# Fitting a minibinder to a bacterial GP-PDE domain protein

The target is a GP-PDE domain-containing protein from a Gemmatimonadota bacterium, possibly just one domain of it. The binding site spans several largely hydrophobic strands and the loops and helices around them.

Target sequence: MKNLERVRAGHAYFAGAPLLIAHRGGAKLAPENTMEAFQQAVETWSADILETDARLTLDGRVVLVHDATSNRTCDRSGQISQMKWSEIKTLDAGYHFRDIENEISYRGKGVRIPLLEEVLEAFPHTRINVEAKCPEVAGPLLKVINRQNAGGRVLLAAKVEADRKKLIYTKGLGVLPGEI

Starting minibinder, 94 residues: EIPVMPDLVDKADSDAPFMVLYPSELDGEDYFLFVALDIETKEKKAKLFPDDFDEDDEPVLELVVSSDGNNVEIIKKPSKIPVEEILELVKKAR

This is the structural model for those sequences.
């Protein structure tokens, strides 16, 4: 079936090619999905696009983290969907990172899991590619993007067709944004 | 309007910290060319997708260029796309 809303290569989002994409903000060069990684990607590497992963906290905040848990990257274990933002913001997201010289260079330095809104505000001229990691994040994700007036520079991704359809449907309701 | 797409970055390379995207027109058809640099080996991996791909589609071209640029491993070669033109873009990618 044809995806009539599928974005094609001529879309304005892709203007100015070739485009440098920072995967999770440039994972391996800085702790993935952190303000430190995003800032390095923009300031040091001149990335055109910050690519990242969005998940929903227990209390409905949109945070940037690839895994469903904090276990791989942070100093404490937990399911993101079962933690409030007040707890997530205390995690050390630089705890397990080793740089290209295999040094622990970001542990205990105040590196945190960010909110999507923080990244959109900090980098107002950089395009963002955000993967929705679960269907439940679609509403809150679009609400944050709309509140920041960032719709002109955001691309949304989802790995499975069902989640993409949820994003498309939810986006179509953007004239009537629900508090999901 | 906010564009919605399959997960482009994972299809290109799930482990690369950076990649270069070339939205390309080749013989009247539109494509996304992704070039990822492996920061440890310095190899460049390139994957070409039609711009209407979905999550189950494989790249129509896939190749790897060695760190010195002298060795090219062609994993998948499309019959109608000039590989030499794609290879030039891959060699220029930083």

Every structure and every shift in binding described here is computed, not measured. Each mutant is built on the best design so far, called the template, and compared with it.

## The binder's N-terminus, first helix and following loop

Should I2Y+D10K+S14K go into the next round?

Prediction: No, it seems to undermine binding. Binder Ile2 rests against target Gly151, Val154 and Leu156, with a backbone hydrogen bond to Lys171. Tyrosine reaches target Leu142 but keeps only Leu156 of those partners, so it may be too bulky. Binder Lys10 finds no lasting partner, while Lys14 gains a backbone hydrogen bond to target His23. No single change can be blamed.

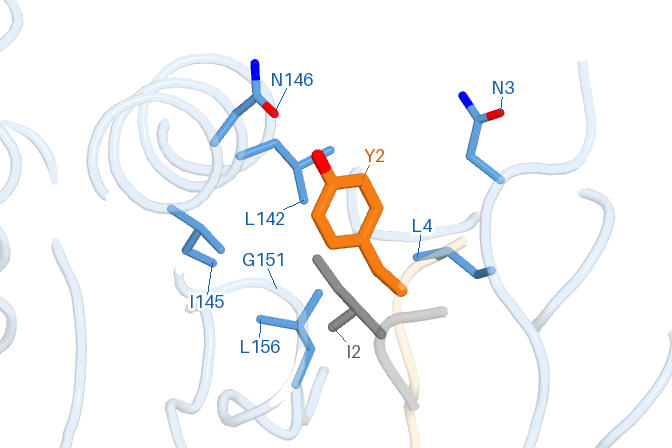
I2Y near target Leu142, Gly151 and Leu156, with the old side chain gray, the new one orange and target residues blue. The close-ups each come from a single predicted structure, whose polar contacts are dashed; some don't hold up in repeat predictions, and the text doesn't count them.

Does binding drop with V9I+F18L?

Prediction: No, it holds about steady, and the template stays. Binder Ile9 adds target Ile21 to its neighbours. Binder Leu18 keeps target Ala22, Leu29 and Trp45 but loses Leu20, Gly26 and Ala41. The aromatic ring may be dispensable, or the changes may offset each other.

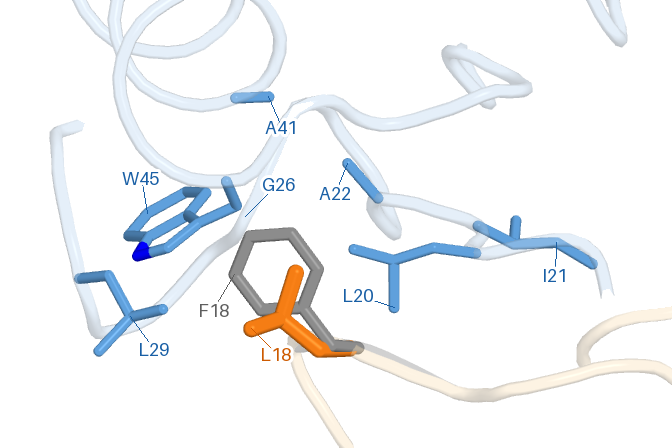
F18L among target Leu20, Ala22, Leu29 and Trp45.

Is complex formation favoured or disfavoured by V9L+S14P+P78A?

Prediction: Neither, so the template is unchanged. Like isoleucine, leucine at binder position 9 reaches target Ile21 as well as His23 and Glu51. Binder position 14 still only grazes the target, and position 78 has no regular partner there.

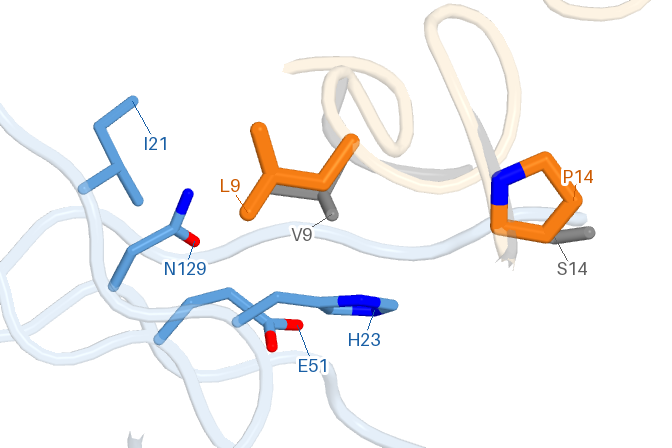
V9L and S14P with target Ile21, His23 and Glu51.

## The binder's second and third strands

What does D13Y+M19V do to affinity?

Prediction: It leaves it about the same, and neither change is kept. Binder Val19 loses methionine's packing against target Ile21 but retains the backbone hydrogen bond to it, which needs no particular side chain. Binder Tyr13, like the aspartate before it, merely brushes target His23.

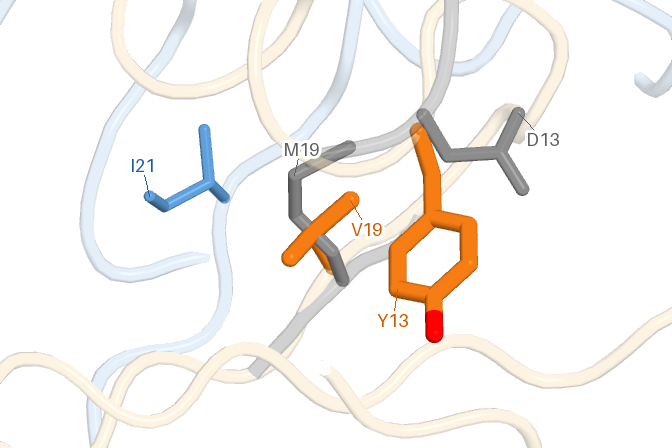
M19V and D13Y with target Ile21.

Is A16K+F32I+F34W positive, negative or null for affinity?

Prediction: Strongly negative, most likely. Binder Phe32 lies against target Ala9 and Phe14, whereas isoleucine meets Val7 instead. Binder Trp34 gains packing against target Ile21, and Lys16 keeps the backbone hydrogen bond to target His23. Losing the contact between the two phenylalanines is a plausible cause, though it is not tested alone.

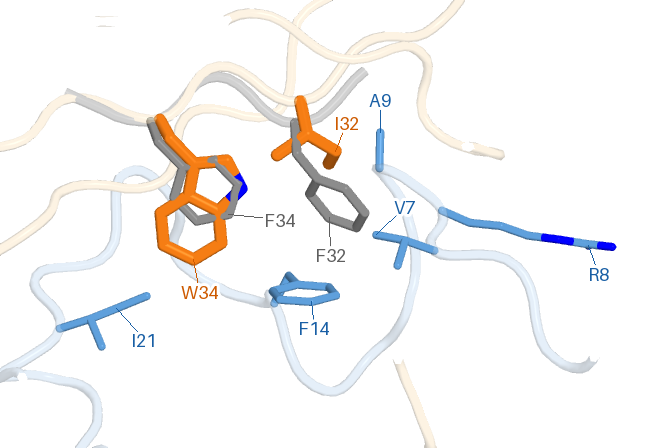
F32I and F34W with target Val7, Ala9, Phe14 and Ile21.

What does D15Y+L21Q+F32L do to the interaction?

Prediction: It loosens it greatly. Binder Gln21 keeps the backbone hydrogen bond to target Leu19 but stops packing against it, and puts a polar amide beside the hydrophobic Phe14 and Ile21. Binder Leu32 loses target Phe14, while position 15 stays peripheral. Poorer coverage of this greasy patch probably contributes.

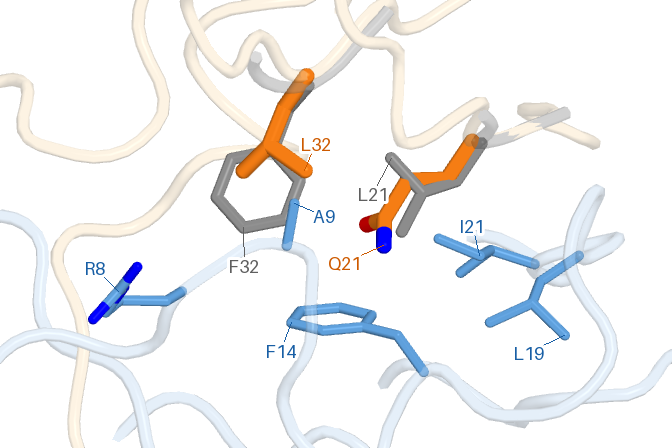
L21Q and F32L with target Ala9, Phe14, Leu19 and Ile21.

Should S14P+M19Y+P23V be carried forward?

Prediction: Yes, it seems to boost binding, and this mutant becomes the template. Binder Tyr19 keeps the backbone bond to target Ile21 and now lies against His23. Binder Val23 holds target Ala9 and Ala17 but loses Phe14. Binder Pro14 might stiffen its loop, although it also appears in an earlier neutral mutant. The tyrosine contact is an appealing explanation, but the gain belongs to the trio.

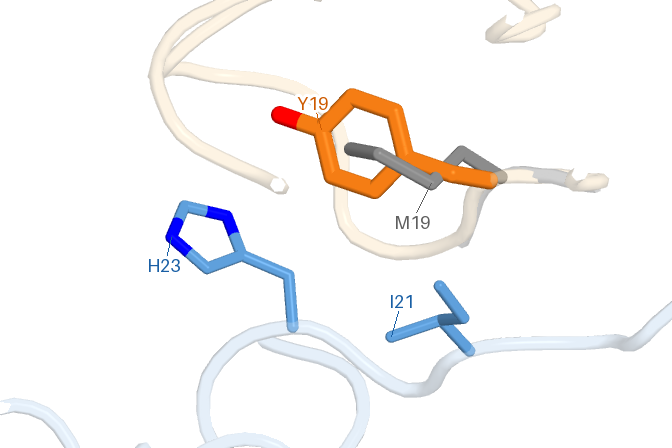
M19Y beside target Ile21 and His23.

Does binding fall with L21P+D52E?

Prediction: Yes, it drops sharply. Proline has no backbone NH to donate, and binder position 21 loses its hydrogen bond to target Leu19, along with its Phe14 contact. Binder Glu52 also lets go of target Arg8. Disrupted pairing between the binder and target strands looks the likelier cause.

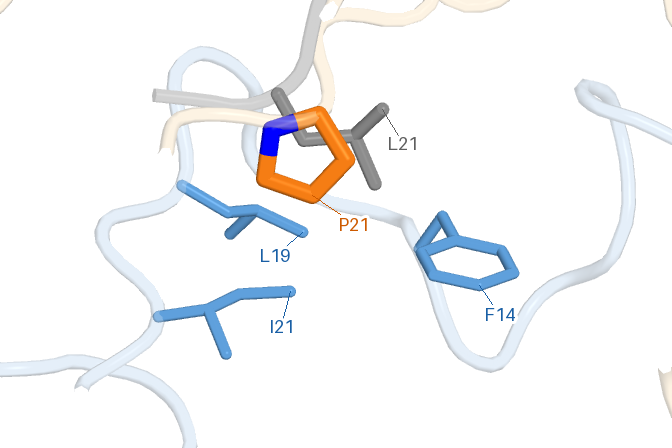
L21P with target Phe14, Leu19 and Ile21.

Does P14T+V23D favour or disfavour the complex?

Prediction: Neither, and the template stands. Binder Asp23 trades packing against target Ala17 for a hydrogen bond to the Gly10 backbone, perhaps an even exchange. Binder Thr14 only skims target His23.

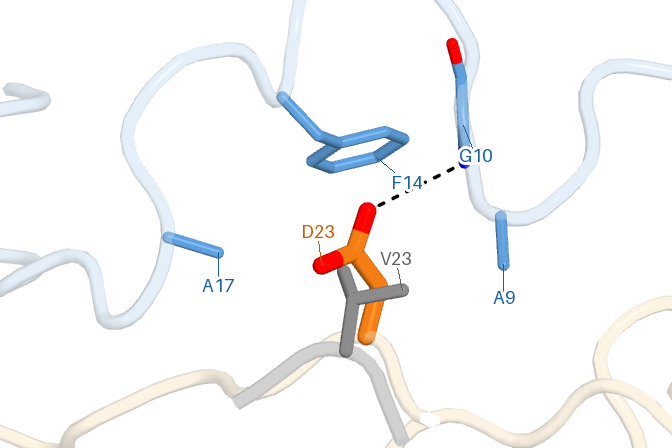
V23D with target Ala9, Gly10 and Ala17.

## The binder's first strand, helix and outer loops

How does P3L+V20I+V23P affect affinity?

Prediction: It leaves it much as it is, so nothing is adopted. Binder Leu3 keeps the backbone bond to target Leu156 while exchanging Val7 and Val154 for Phe14. Restoring binder Pro23 recovers its own contact with target Phe14, and binder Ile20 hardly engages. This suggests that Val23 is not essential to the earlier gain.

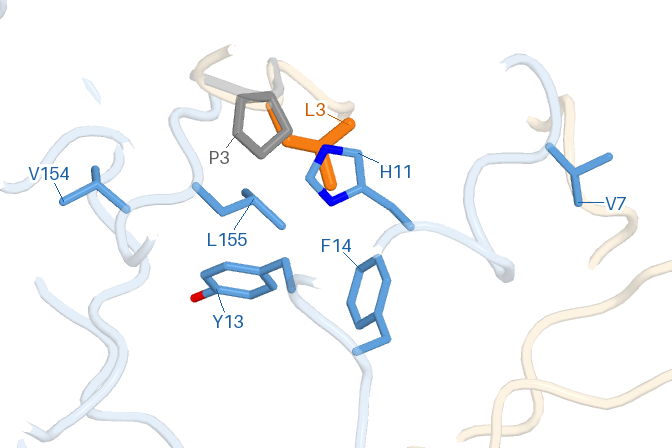
P3L among target Val7, His11, Phe14 and Leu155.

Does S24L+F53V rate as positive, negative or null?

Prediction: Positive, most likely, and this is the new template. Binder position 24 has no consistent target contact before or after, and Val53 makes the same backbone hydrogen bond to target Arg6 as phenylalanine does. Elsewhere, binder Leu21 regains packing against target Leu19, while binder Asp54 loses a salt bridge to target Arg6. The contacts do not clearly explain the gain.

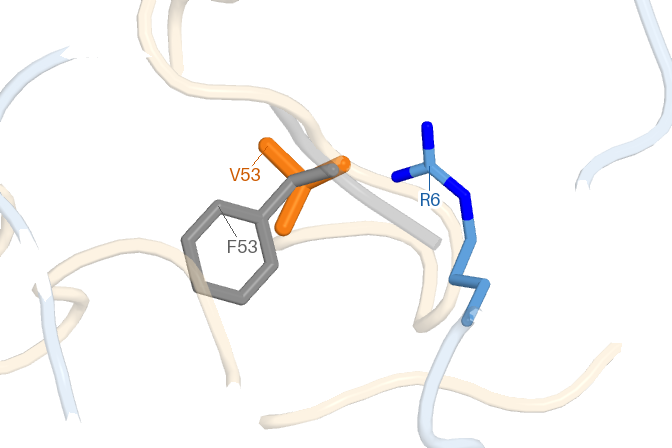
F53V beside target Arg6.

What happens to the interaction with V4Q+D7W?

Prediction: It loosens. Binder Val4 nestles among target Leu156, Leu167, Ile168 and Lys171. Glutamine keeps only Leu156, though it adds a backbone bond to target Val7. Binder Trp7 packs broadly, including against target Glu51 and Glu131, but positions 5 and 7 both lose their backbone bonds to target Ala158. Either the lost hydrophobic packing or the lost strand pairing could outweigh the new contacts.

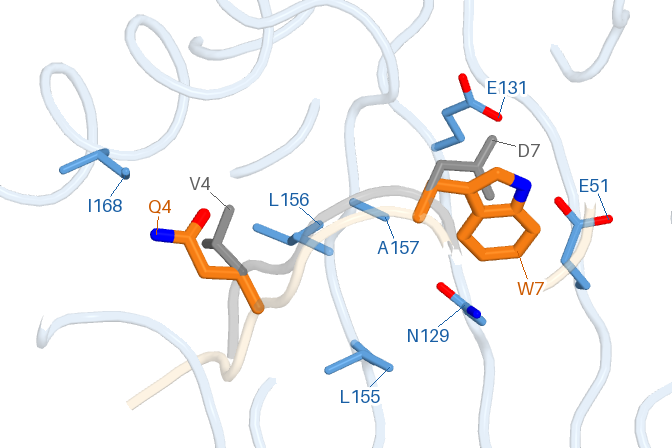
V4Q and D7W with target Glu51, Glu131, Leu156 and Ile168.

Does D7N+V9L belong in the next round?

Prediction: It is optional, as binding seems unaffected, and the template stays. Binder Asp7 sits near the like charges of target Glu51 and Glu131. Asparagine removes that charge, hydrogen bonds to Glu131 and keeps the backbone bond to target Ala158. Meanwhile, binder Leu9 loses target His23 and binder Tyr19 loses its hydrogen bond to it, which may cancel any benefit.

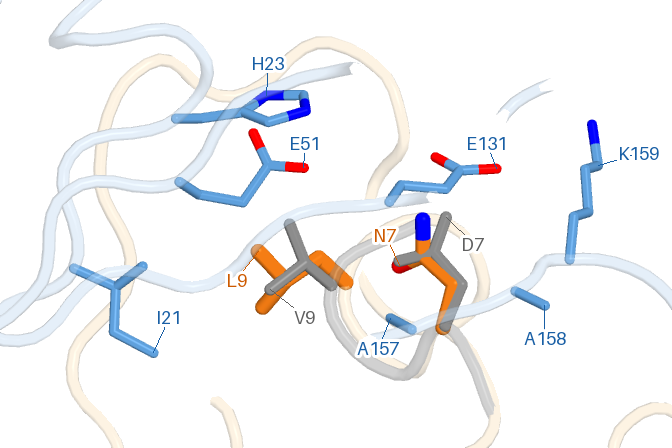
D7N and V9L with target His23, Glu51, Glu131 and Ala158.

Does binding drop with P14N+E55K?

Prediction: Yes, it drops. Binder Glu55 lies along target Lys159, Val160 and Glu161 and forms a salt bridge with Arg164. Lysine keeps none of this, as might be expected of a positive charge facing arginine and lysine. Binder Asn14 gains a hydrogen bond to target Arg24, leaving the charge reversal as the main suspect.

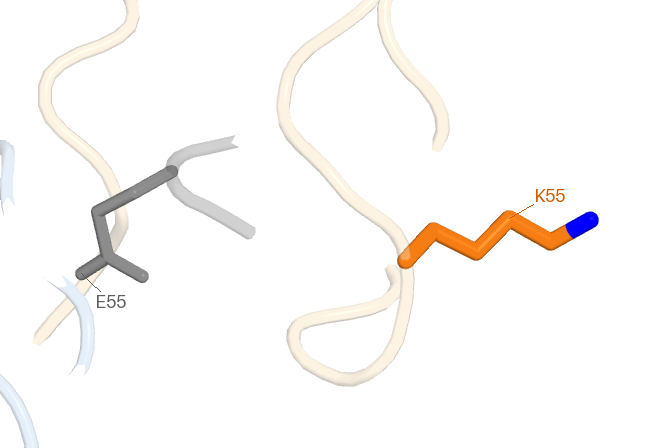
E55K, with the old binder laid onto the new pose.

Is the complex favoured or disfavoured by V9L+P78A+S79A?

Prediction: Neither, and the template is retained. Binder Leu9 keeps target Ile21 and Glu51 while losing His23. Binder positions 78 and 79 make no sustained contact with the target in either form.

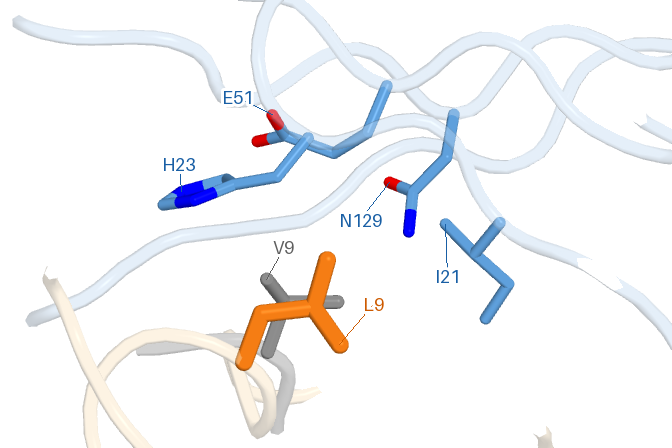
V9L with target Ile21, His23 and Glu51.

## What the target wants at this interface

The best design carries S14P+M19Y+P23V+S24L+F53V. It is predicted to bind better than the start, and its interface is modelled with confidence.

Final sequence: EIPVMPDLVDKADPDAPFYVLYVLELDGEDYFLFVALDIETKEKKAKLFPDDVDEDDEPVLELVVSSDGNNVEIIKKPSKIPVEEILELVKKAR

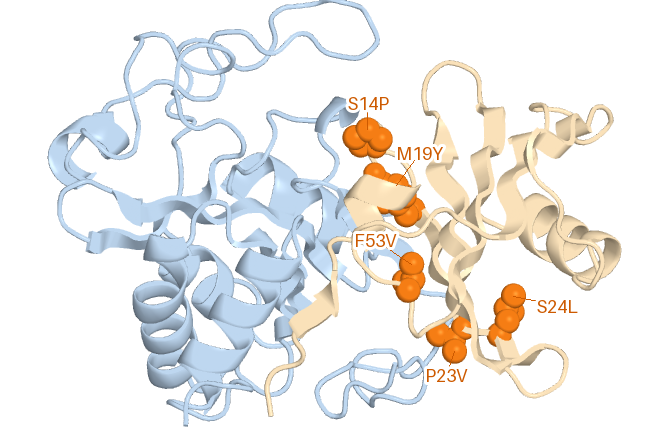
The final complex, with the target pale blue, the binder pale orange and side chains that differ from the start as orange spheres.

The predictions favour a binder that pairs backbone to backbone with the target in two places. Binder Pro3, Met5 and Asp7 bond along target Leu156 and Ala158, while binder Pro17, Tyr19 and Leu21 bond to target His23, Ile21 and Leu19, respectively.

Because every mutant combines changes, preferences at single positions are inferences. The models favour aliphatic side chains at binder positions 2 and 4, and binder Leu21 and Phe32 covering target Phe14. They also favour an acidic binder residue at 55 facing target Arg164, and possibly tyrosine at 19 beside target His23. Other binder positions look forgiving: 9 accepts valine, isoleucine or leucine, 18 accepts phenylalanine or leucine, and 23 accepts proline, valine or aspartate.

On the binder, the predictions argue against a bulky ring at 2 or 7, a polar residue at 4 and a positive charge at 55. The largest predicted losses come with glutamine or proline at 21, or with removal of the aromatic ring at 32.